# Substitutions in an antibody Fv facing a UPF0033 domain

The starting design is an antibody Fv modelled against the loops and adjoining helix and strand residues of a UPF0033 domain-containing protein from unclassified Nitrospirota. All structures and binding outcomes here are computed, and none comes from an assay.

Target: MRLDVKPDATVDTRGTYCPMPIVLAKQAIEKLAEGSVLQVFSDDDGVLKDFPDWCARTGHEYLGTVEEDGEYRSLIRRR

Starting design: VH: EVQLVESGGVLVKPGGSLKLSCAASGFTFSNSKMSWVRQTPEKRLEWVATILASGRTAYYTDDVKGRFTVSRDNARNNLFLQMSHLRSEDTGIYYCSRDDKKLKPSFWGRGTTLTVSS VL: DIQMTQSPTSLSVSVGETVTITCRISENIYNNLAWYQQKEGKSPQLLVYAASNLEDGVPSRFSGSGSGTQYSLKINSLQSEDFGNYYCQHNVLAPYTFGGGTKVEIK

The two are predicted to dock like this:
């Protein structure tokens, strides 16, 4: 987990239902320049699979997720 | 067998404070995000607040930010809404509701009535 | 914020008629829409979730449809117990706003 990477933008998807974490992350990351880092907050443990899978399909770089008490902070680099 | 029972609604003067309670049973309360929704005298429904399962993260509608605090006691299956600086516009029936992130239906309690009037 | 426009505001109808209530939303909500019925003196009760799924115990004369930014609730052959208020709500992202309501009353 590369926690020392500073995010360039943050999107909060907590309180949303599937598929909204991916939808909101996609909308946010499309507004960023290549190489920028998006931080995503979520409370859906499905993101532990969905974000790596989404990054593999799109070519974005999945930097990792930190979990605390059923809430998640993910870092994704736009490619 | 899911039950949500709200209580604590009374007549309060403008500027006053009040804490509403919601007793939950029939489901694993600590796994559910919970919400407060109010119904105005004009019958409009307004979402007020949502608190995540852990109780550490909450979201509020703009006009109650800084005045209302939602909290939960997962050991006792209770949801709370602490309200201060009450206005006449806060008058209504307050419902607690359960949200399920697996798209299970929302379940609503029977409501408790708050009247804010001189 | 996601804006919700529910129409019509009221309906005056006879038993046996078919009614349609529409909810228009300012952006795609990916079928994250619920319909509620509120009878006089009662709390709101879920009818439809995820746009088209009928809640257990709801009569089959109710149906939900739509996608994207427009959704509808249909009541086929309305019964006397169906009079009351109806509300749509999105559950996509806070604030989880409701439509303004539709009063369905006897003609």
């Amino acid at each position: 987990m590369r926690l020392d990477v500073k995010p360039d933008a943050t999107v909060d998807t907590r309180g949303t239902y599937c598929p909204m974490p991916i939808v909101l992350a996609k909308q946010a990351i499309e507004k960023l320049a290549e190489g920028s880092v998006l931080q995503v907050f979520s409370d859906d443990d499905g993101v532990l699979k969905d974000f790596p899978d989404w990054c593999a399909r799109t070519g974005h770089e999945y930097l990792g997720t930190v979990e605390e008490d059923g809430e998640y902070r993910s870092l994704i680099r736009r490619r | 067998e899911v039950q949500l029972v709200e209580s604590g609604g009374v007549l309060v003067k403008p500027g006053g404070s009040l804490k509403l309670s919601c007793a939950a049973s029939g489901f694993t309360f600590s796994n559910s995000k919970m919400s407060w929704v109010r119904q105005t005298p004009e019958k409009r429904l307004e979402w007020v607040a949502t608190i995540l399962a852990s109780g550490r993260t909450a979201y509020y509608t703009d006009d109650v930010k800084g005045r209302f605090t939602v909290s939960r006691d997962n050991a006792r299956n209770n949801l709370f809404l602490q309200m201060s600086h009450l206005r006449s516009e806060d008058t209504g029936i307050y419902y607690c509701s359960r949200d399920d992130k697996k798209l299970k239906p929302s379940f609503w309690g029977r409501g408790t009535t708050l009247t804010v009037s001189s | 914020d996601i804006q919700m426009t529910q129409s019509p505001t009221s309906l005056s109808v006879s038993v046996g008629e078919t009614v349609t209530i529409t909810c228009r939303i300012s952006e795609n909500i990916y079928n994250n829409l619920a319909w509620y019925q509120q009878k006089e003196g009662k709390s709101p009760q879920l009818l439809v979730y995820a746009a088209s799924n009928l809640e257990d115990g709801v009569p089959s004369r109710f149906s939900g449809s739509g996608s994207g930014t427009q959704y509808s609730l249909k009541i086929n052959s309305l019964q006397s117990e169906d009079f009351g208020n109806y509300y749509c709500q999105h559950n996509v992202l806070a604030p989880y706003t409701f439509g303004g309501g539709t009063k369905v009353e006897i003609k």

Binder residues are marked HC (heavy chain) or LC (light chain), and numbering is sequential along each chain. The HC meets a charged surface: HC K33 pairs with target D43, HC R56 pairs with target D69, and HC Y59 hydrogen-bonds to target D12 and R14. The LC covers the nonpolar target residues P19, M20 and V23, and both chains touch target Y17.

Each step alters the template, the best design so far, which is initially the starting design.

## Step 1: HC Y59E + HC L103E + LC N32F

HC Y59 bonds to target D12 and R14, HC L103 rests on target Y17, and LC N32 grazes target residues 17–20. Relative to the template, these substitutions greatly weaken the predicted association. No reliable pose emerges. Placing carboxylates beside an aspartate and an aromatic ring may be costly.

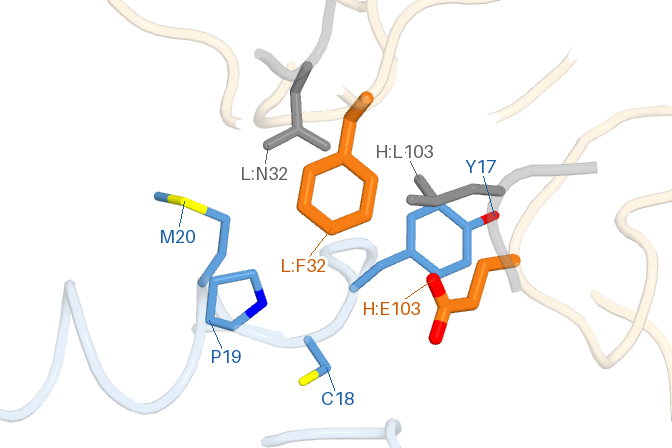
LC N32F and HC L103E near target Y17 to M20, with old side chains gray, new ones orange and target residues blue. The close-ups each come from a single predicted structure, whose polar contacts are dashed; the text counts only contacts that most of the models share.

## Step 2: HC L52T + HC Y59W + LC V92E

HC L52 lies against target R14, D43 and E71, HC Y59 bonds to target D12 and R14, and LC V92 touches target M20. Predicted binding deteriorates sharply, and the Fv cannot be placed with confidence. Plausibly, lost nonpolar packing compounds the removal of the tyrosine hydroxyl.

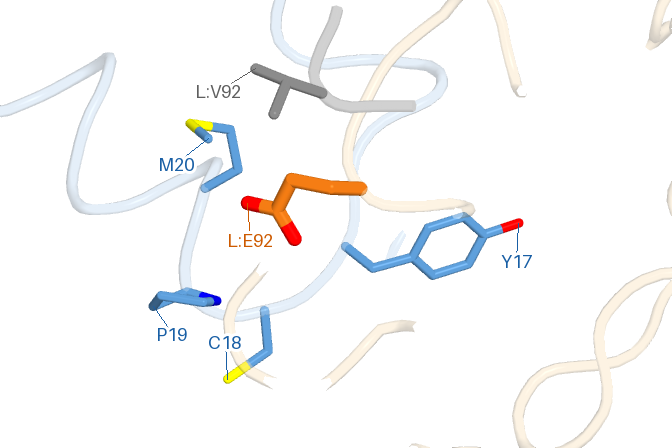
LC V92E beside target P19 and M20.

## Step 3: HC L52R + HC T57W + LC N91M

HC L52 and HC T57 both contact target R14 and E71, while LC N91 meets target Y17. Computed affinity shows a large decline from the template. The pose is uncertain, but two bulkier side chains, one cationic, may crowd target R14.

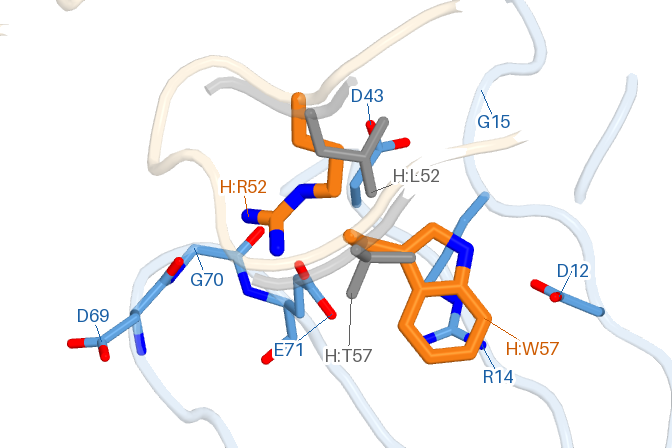
HC L52R and HC T57W, overlaid on the template's pose, near target R14, D43 and E71.

## Step 4: HC K33P + HC L52M + LC L93E

HC K33 forms a salt bridge with target D43, which HC L52 also touches, and LC L93 skims target T16 and L24. This combination seems strongly unfavorable to modelled binding. No dependable complex results. Proline cannot keep the salt bridge and might also distort its loop.

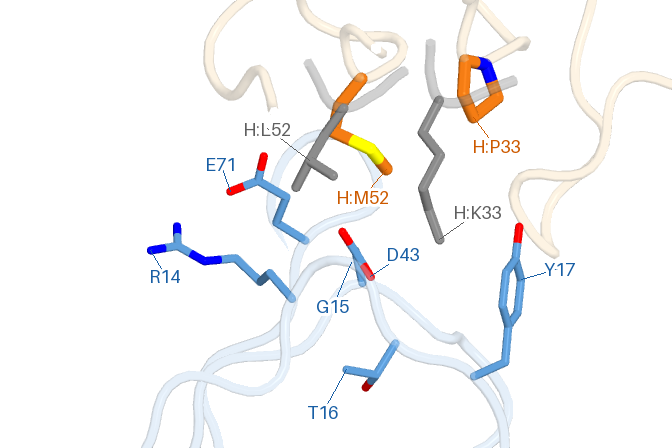
HC L52M and HC K33P near target R14, Y17 and D43.

## Step 5: LC N91Y + LC A94Y

LC N91 rests against target Y17, whereas LC A94 has no steady partner. The pair improves predicted binding and enters the template. LC Y91 keeps the contact with target Y17 and LC Y94 reaches target G15, although HC T57 leaves target R14. The rings probably cover more of this loop, where glycine leaves the backbone accessible.

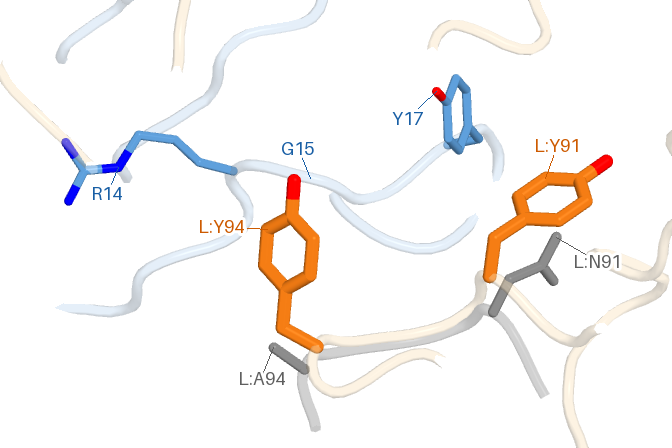
LC N91Y and LC A94Y with target R14, G15 and Y17.

## Step 6: HC S54G + HC K101M + HC S106T

HC S54 touches target D69 and bonds to target E71, HC K101 brushes target Y17, and HC S106 makes no lasting contact. The substitutions strengthen the predicted association, and all three are carried forward.

HC M101 lies against target Y17 and adds a backbone hydrogen bond to it. HC G54 only grazes target D69, and HC T106 remains unengaged. Better enclosure of the tyrosine may outweigh the lost serine bond.

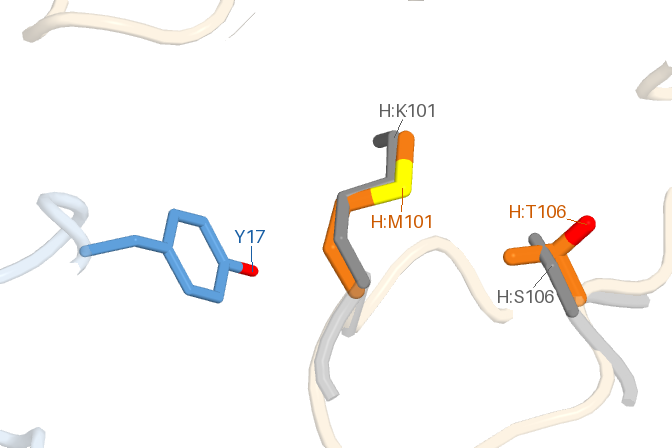
HC K101M and HC S106T, shown with target Y17.

## Step 7: HC L52I + HC T57V + HC D100V

HC L52 sits against target R14 and E71, HC T57 bonds to target E71, and HC D100 scarcely reaches target Y17. Modelled binding deteriorates greatly, leaving no trustworthy pose. Valine matches threonine in shape but lacks its hydroxyl, which may be part of the cost.

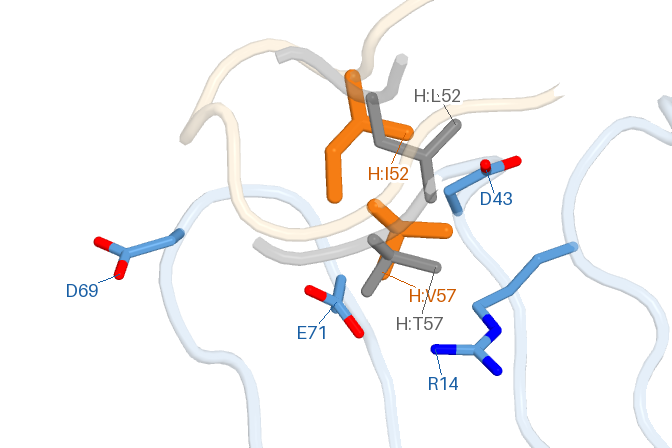
HC L52I and HC T57V near target R14 and E71.

## Step 8: HC K33R + LC Y96V

In this template HC K33 hydrogen-bonds to target Y17, and LC Y96 to the backbone of target G15. Expected affinity declines.

HC R33 pairs with target D43 and bonds to the backbone of target G15 and T16. LC V96, however, has no steady contact, and HC Y59 stops packing against target R14. These losses apparently outweigh the new bonds.

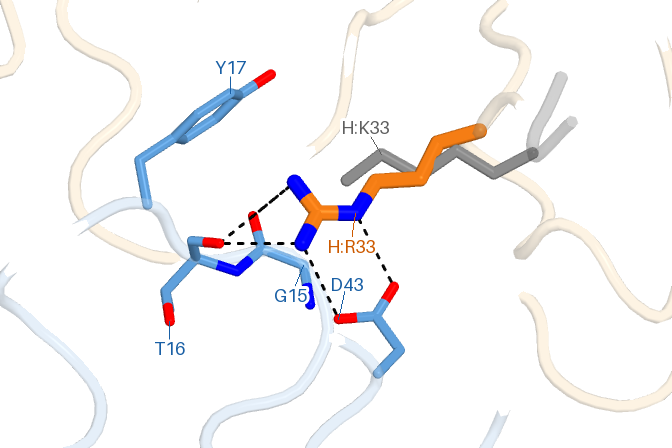
HC K33R with target G15, T16, Y17 and D43.

## Step 9: HC Y59F + LC N32T + LC Y96Q

HC Y59 bonds to target D12 and R14, LC Y96 bonds to target G15, and LC N32 lightly touches target residues 17–20. The set appears highly unfavorable to predicted binding. No convincing pose is found, perhaps because two hydrogen-bonding tyrosines disappear together.

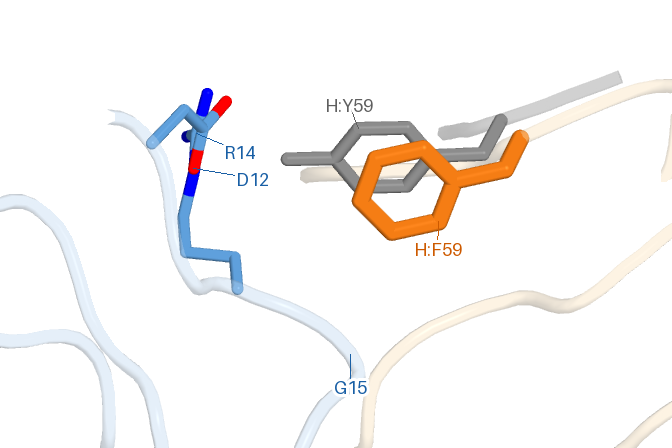
HC Y59F near target D12, R14 and G15.

## Step 10: HC R56K + HC Y59I + HC D100W

HC R56 pairs with target D69, HC Y59 engages target D12 and R14, and HC D100 grazes target Y17. Replacing them makes computed binding much worse.

HC K56 retains the salt bridge, but HC I59 hardly reaches target R14. HC W100 takes over the contacts of HC M101 with target Y17, and HC K102 loses a salt bridge to target D44. The tryptophan thus seems merely to replace existing contacts while others are lost.

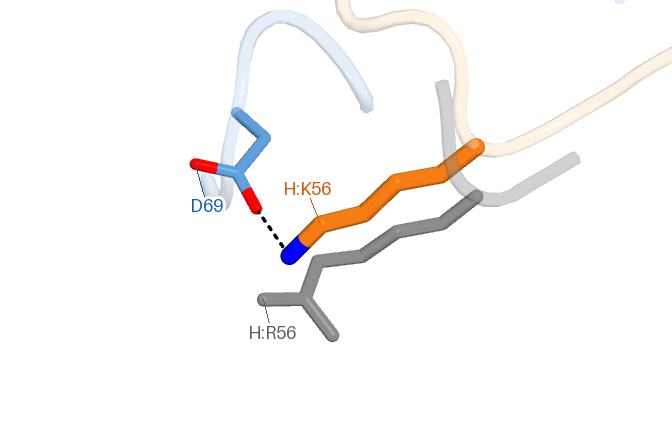
HC R56K beside target D69.

## Step 11: HC R56E + LC Y96S

HC R56 offsets the charge of target D69, and LC Y96 bonds to the target G15 backbone. The predicted association becomes far weaker than the template's, with no reliable pose. Glutamate probably repels the aspartate, and serine is likely too short to keep the hydrogen bond.

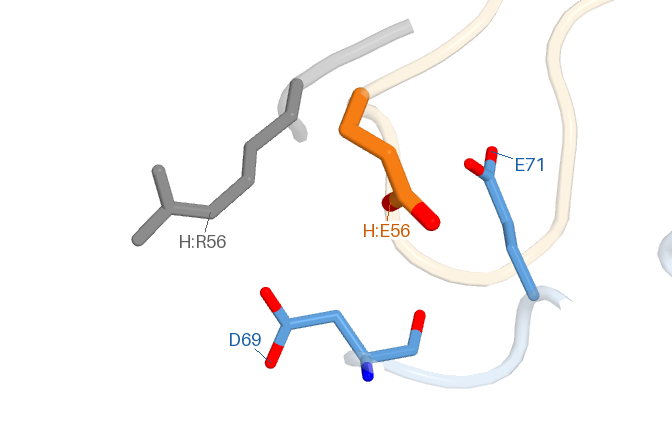
HC R56E near target D69 and E71.

## Step 12: HC L52I + HC T57V + HC Y59F

HC L52 contacts target R14 and E71, while HC T57 and HC Y59 supply hydrogen bonds to target E71, D12 and R14. Predicted binding deteriorates steeply. HC I52 touches target E71, and HC V57 and HC F59 touch target R14, but the hydrogen bonds are gone. Packing alone seems a poor match for these charged groups.

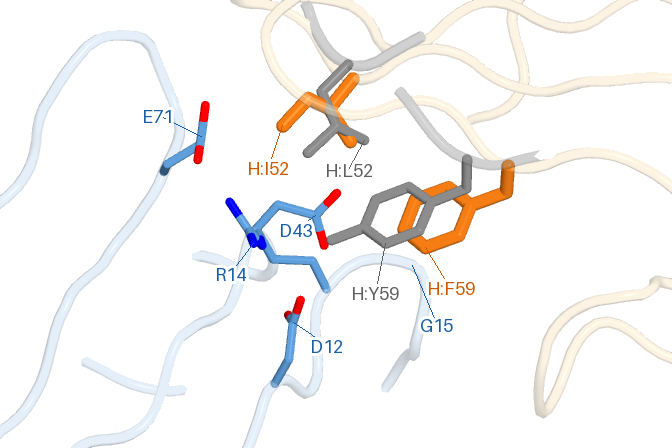
HC L52I and HC Y59F with target D12, R14 and E71.

## Step 13: HC A53I + HC K104G + HC P105R

None of the three original residues contacts the target steadily. Computed affinity improves, and this variant becomes the template.

HC I53 settles against target D69 and G70, plausibly burying more of that turn, although HC M101 loses its backbone bond to target Y17. HC G104 and HC R105 find no steady partner, so contacts do not explain any contribution they make.

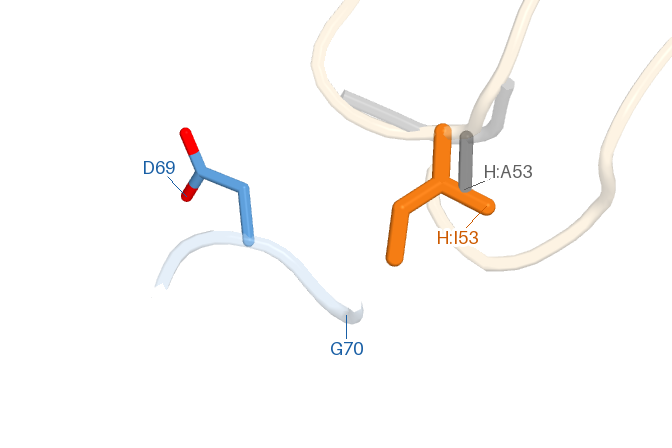
HC A53I beside target D69 and G70.

## Step 14: LC Y30D + LC L93V + LC Y94Q

LC Y30 spans target P19, M20 and V23, LC L93 brushes target G15 and T16, and LC Y94 covers target G15. The change looks very unfavorable to modelled binding.

LC D30 keeps only target P19, while LC V93 and LC Q94 make glancing contacts. New hydrogen bonds elsewhere, to target R14 and C18, apparently cannot repay the lost aromatic coverage.

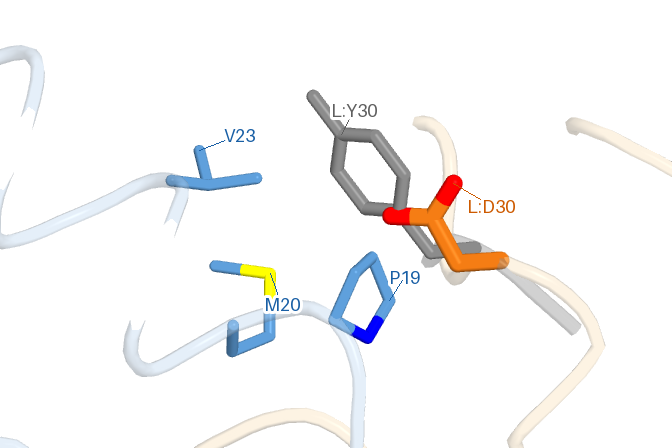
LC Y30D with target P19, M20 and V23.

## Step 15: HC R56L + HC D100E + LC Y30R

HC R56 now pairs with target D69 and E71 and bonds to the target E68 backbone. HC D100 grazes target Y17, and LC Y30 covers the nonpolar patch. The substitutions greatly worsen predicted binding.

HC L56 only skims target D69, LC R30 keeps target M20 and V23 but loses P19, and HC E100 stays marginal. The missing salt bridges are a likely contributor.

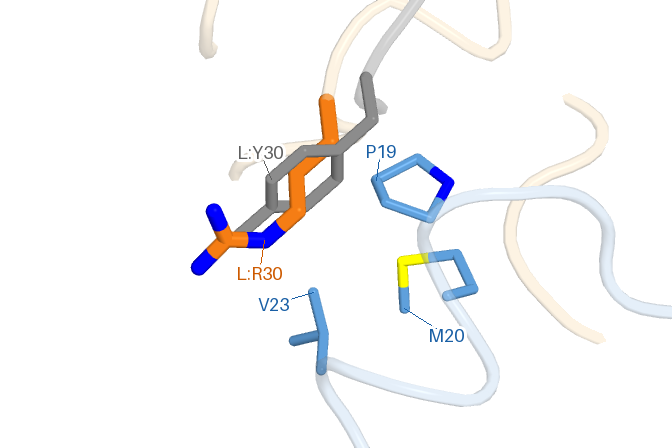
LC Y30R with target P19, M20 and V23.

## Step 16: HC L52R + LC Y91F

HC L52 sits among target R14, D43 and E71, and LC Y91 lies against target Y17. Relative to the template, the computed association weakens severely, and the pose is unresolved. As in step 3, arginine may fit poorly beside target R14, though the lost LC hydroxyl could also matter.

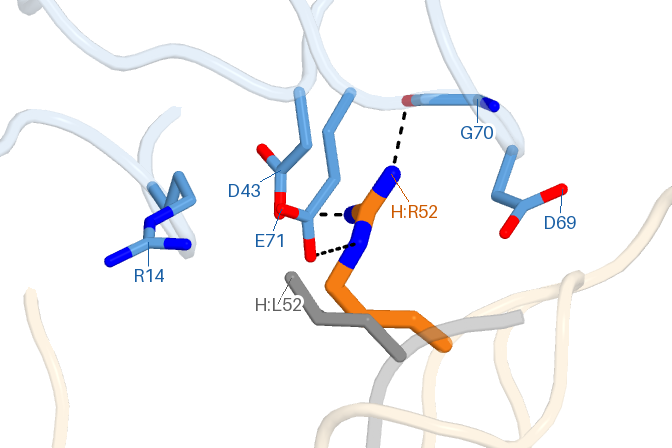
HC L52R near target R14, D43 and E71.

## The resulting design

The best design is the template from step 13, carrying HC A53I + S54G + K101M + K104G + P105R + S106T and LC N91Y + A94Y. It has a confidently modelled interface and is predicted to bind far better than the start.

Final design: VH: EVQLVESGGVLVKPGGSLKLSCAASGFTFSNSKMSWVRQTPEKRLEWVATILIGGRTAYYTDDVKGRFTVSRDNARNNLFLQMSHLRSEDTGIYYCSRDDMKLGRTFWGRGTTLTVSS VL: DIQMTQSPTSLSVSVGETVTITCRISENIYNNLAWYQQKEGKSPQLLVYAASNLEDGVPSRFSGSGSGTQYSLKINSLQSEDFGNYYCQHYVLYPYTFGGGTKVEIK

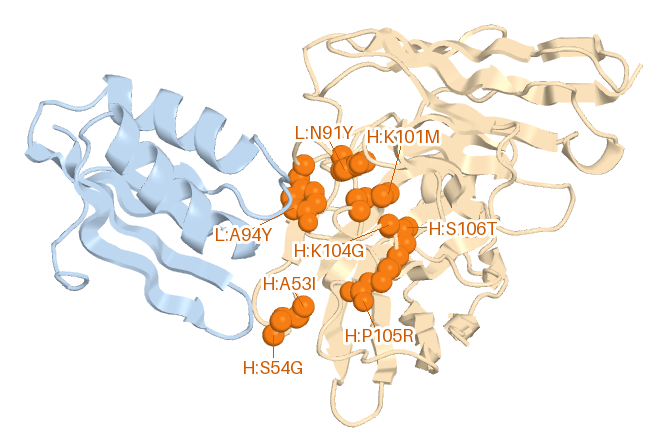
The final complex, with the target pale blue, the binder pale orange and side chains that differ from the start as orange spheres.

## What this target wants from a binder

The predictions favor aromatic and long side chains around the target's G15–Y17 loop. HC M101, HC K102 and LC Y91 surround target Y17, while LC Y94 covers target G15 and LC Y96 bonds to its backbone. On the neighboring nonpolar patch, they favor an aromatic ring at LC 30 and a hydrophobic side chain at LC 92.

Against the target's acidic groups, they favor cations: HC K33 for D43, HC K102 for D44 and D45, and HC R56 for D69 and E71. Nearby, HC L52 and HC I53 provide packing, and HC T57 and HC Y59 provide hydrogen-bonding hydroxyls.

The predictions argue against removing those hydroxyls, replacing HC L52, shortening LC Y96, or placing carboxylates against acidic or nonpolar target surfaces. Because every step combines substitutions, each preference for a single position remains an inference.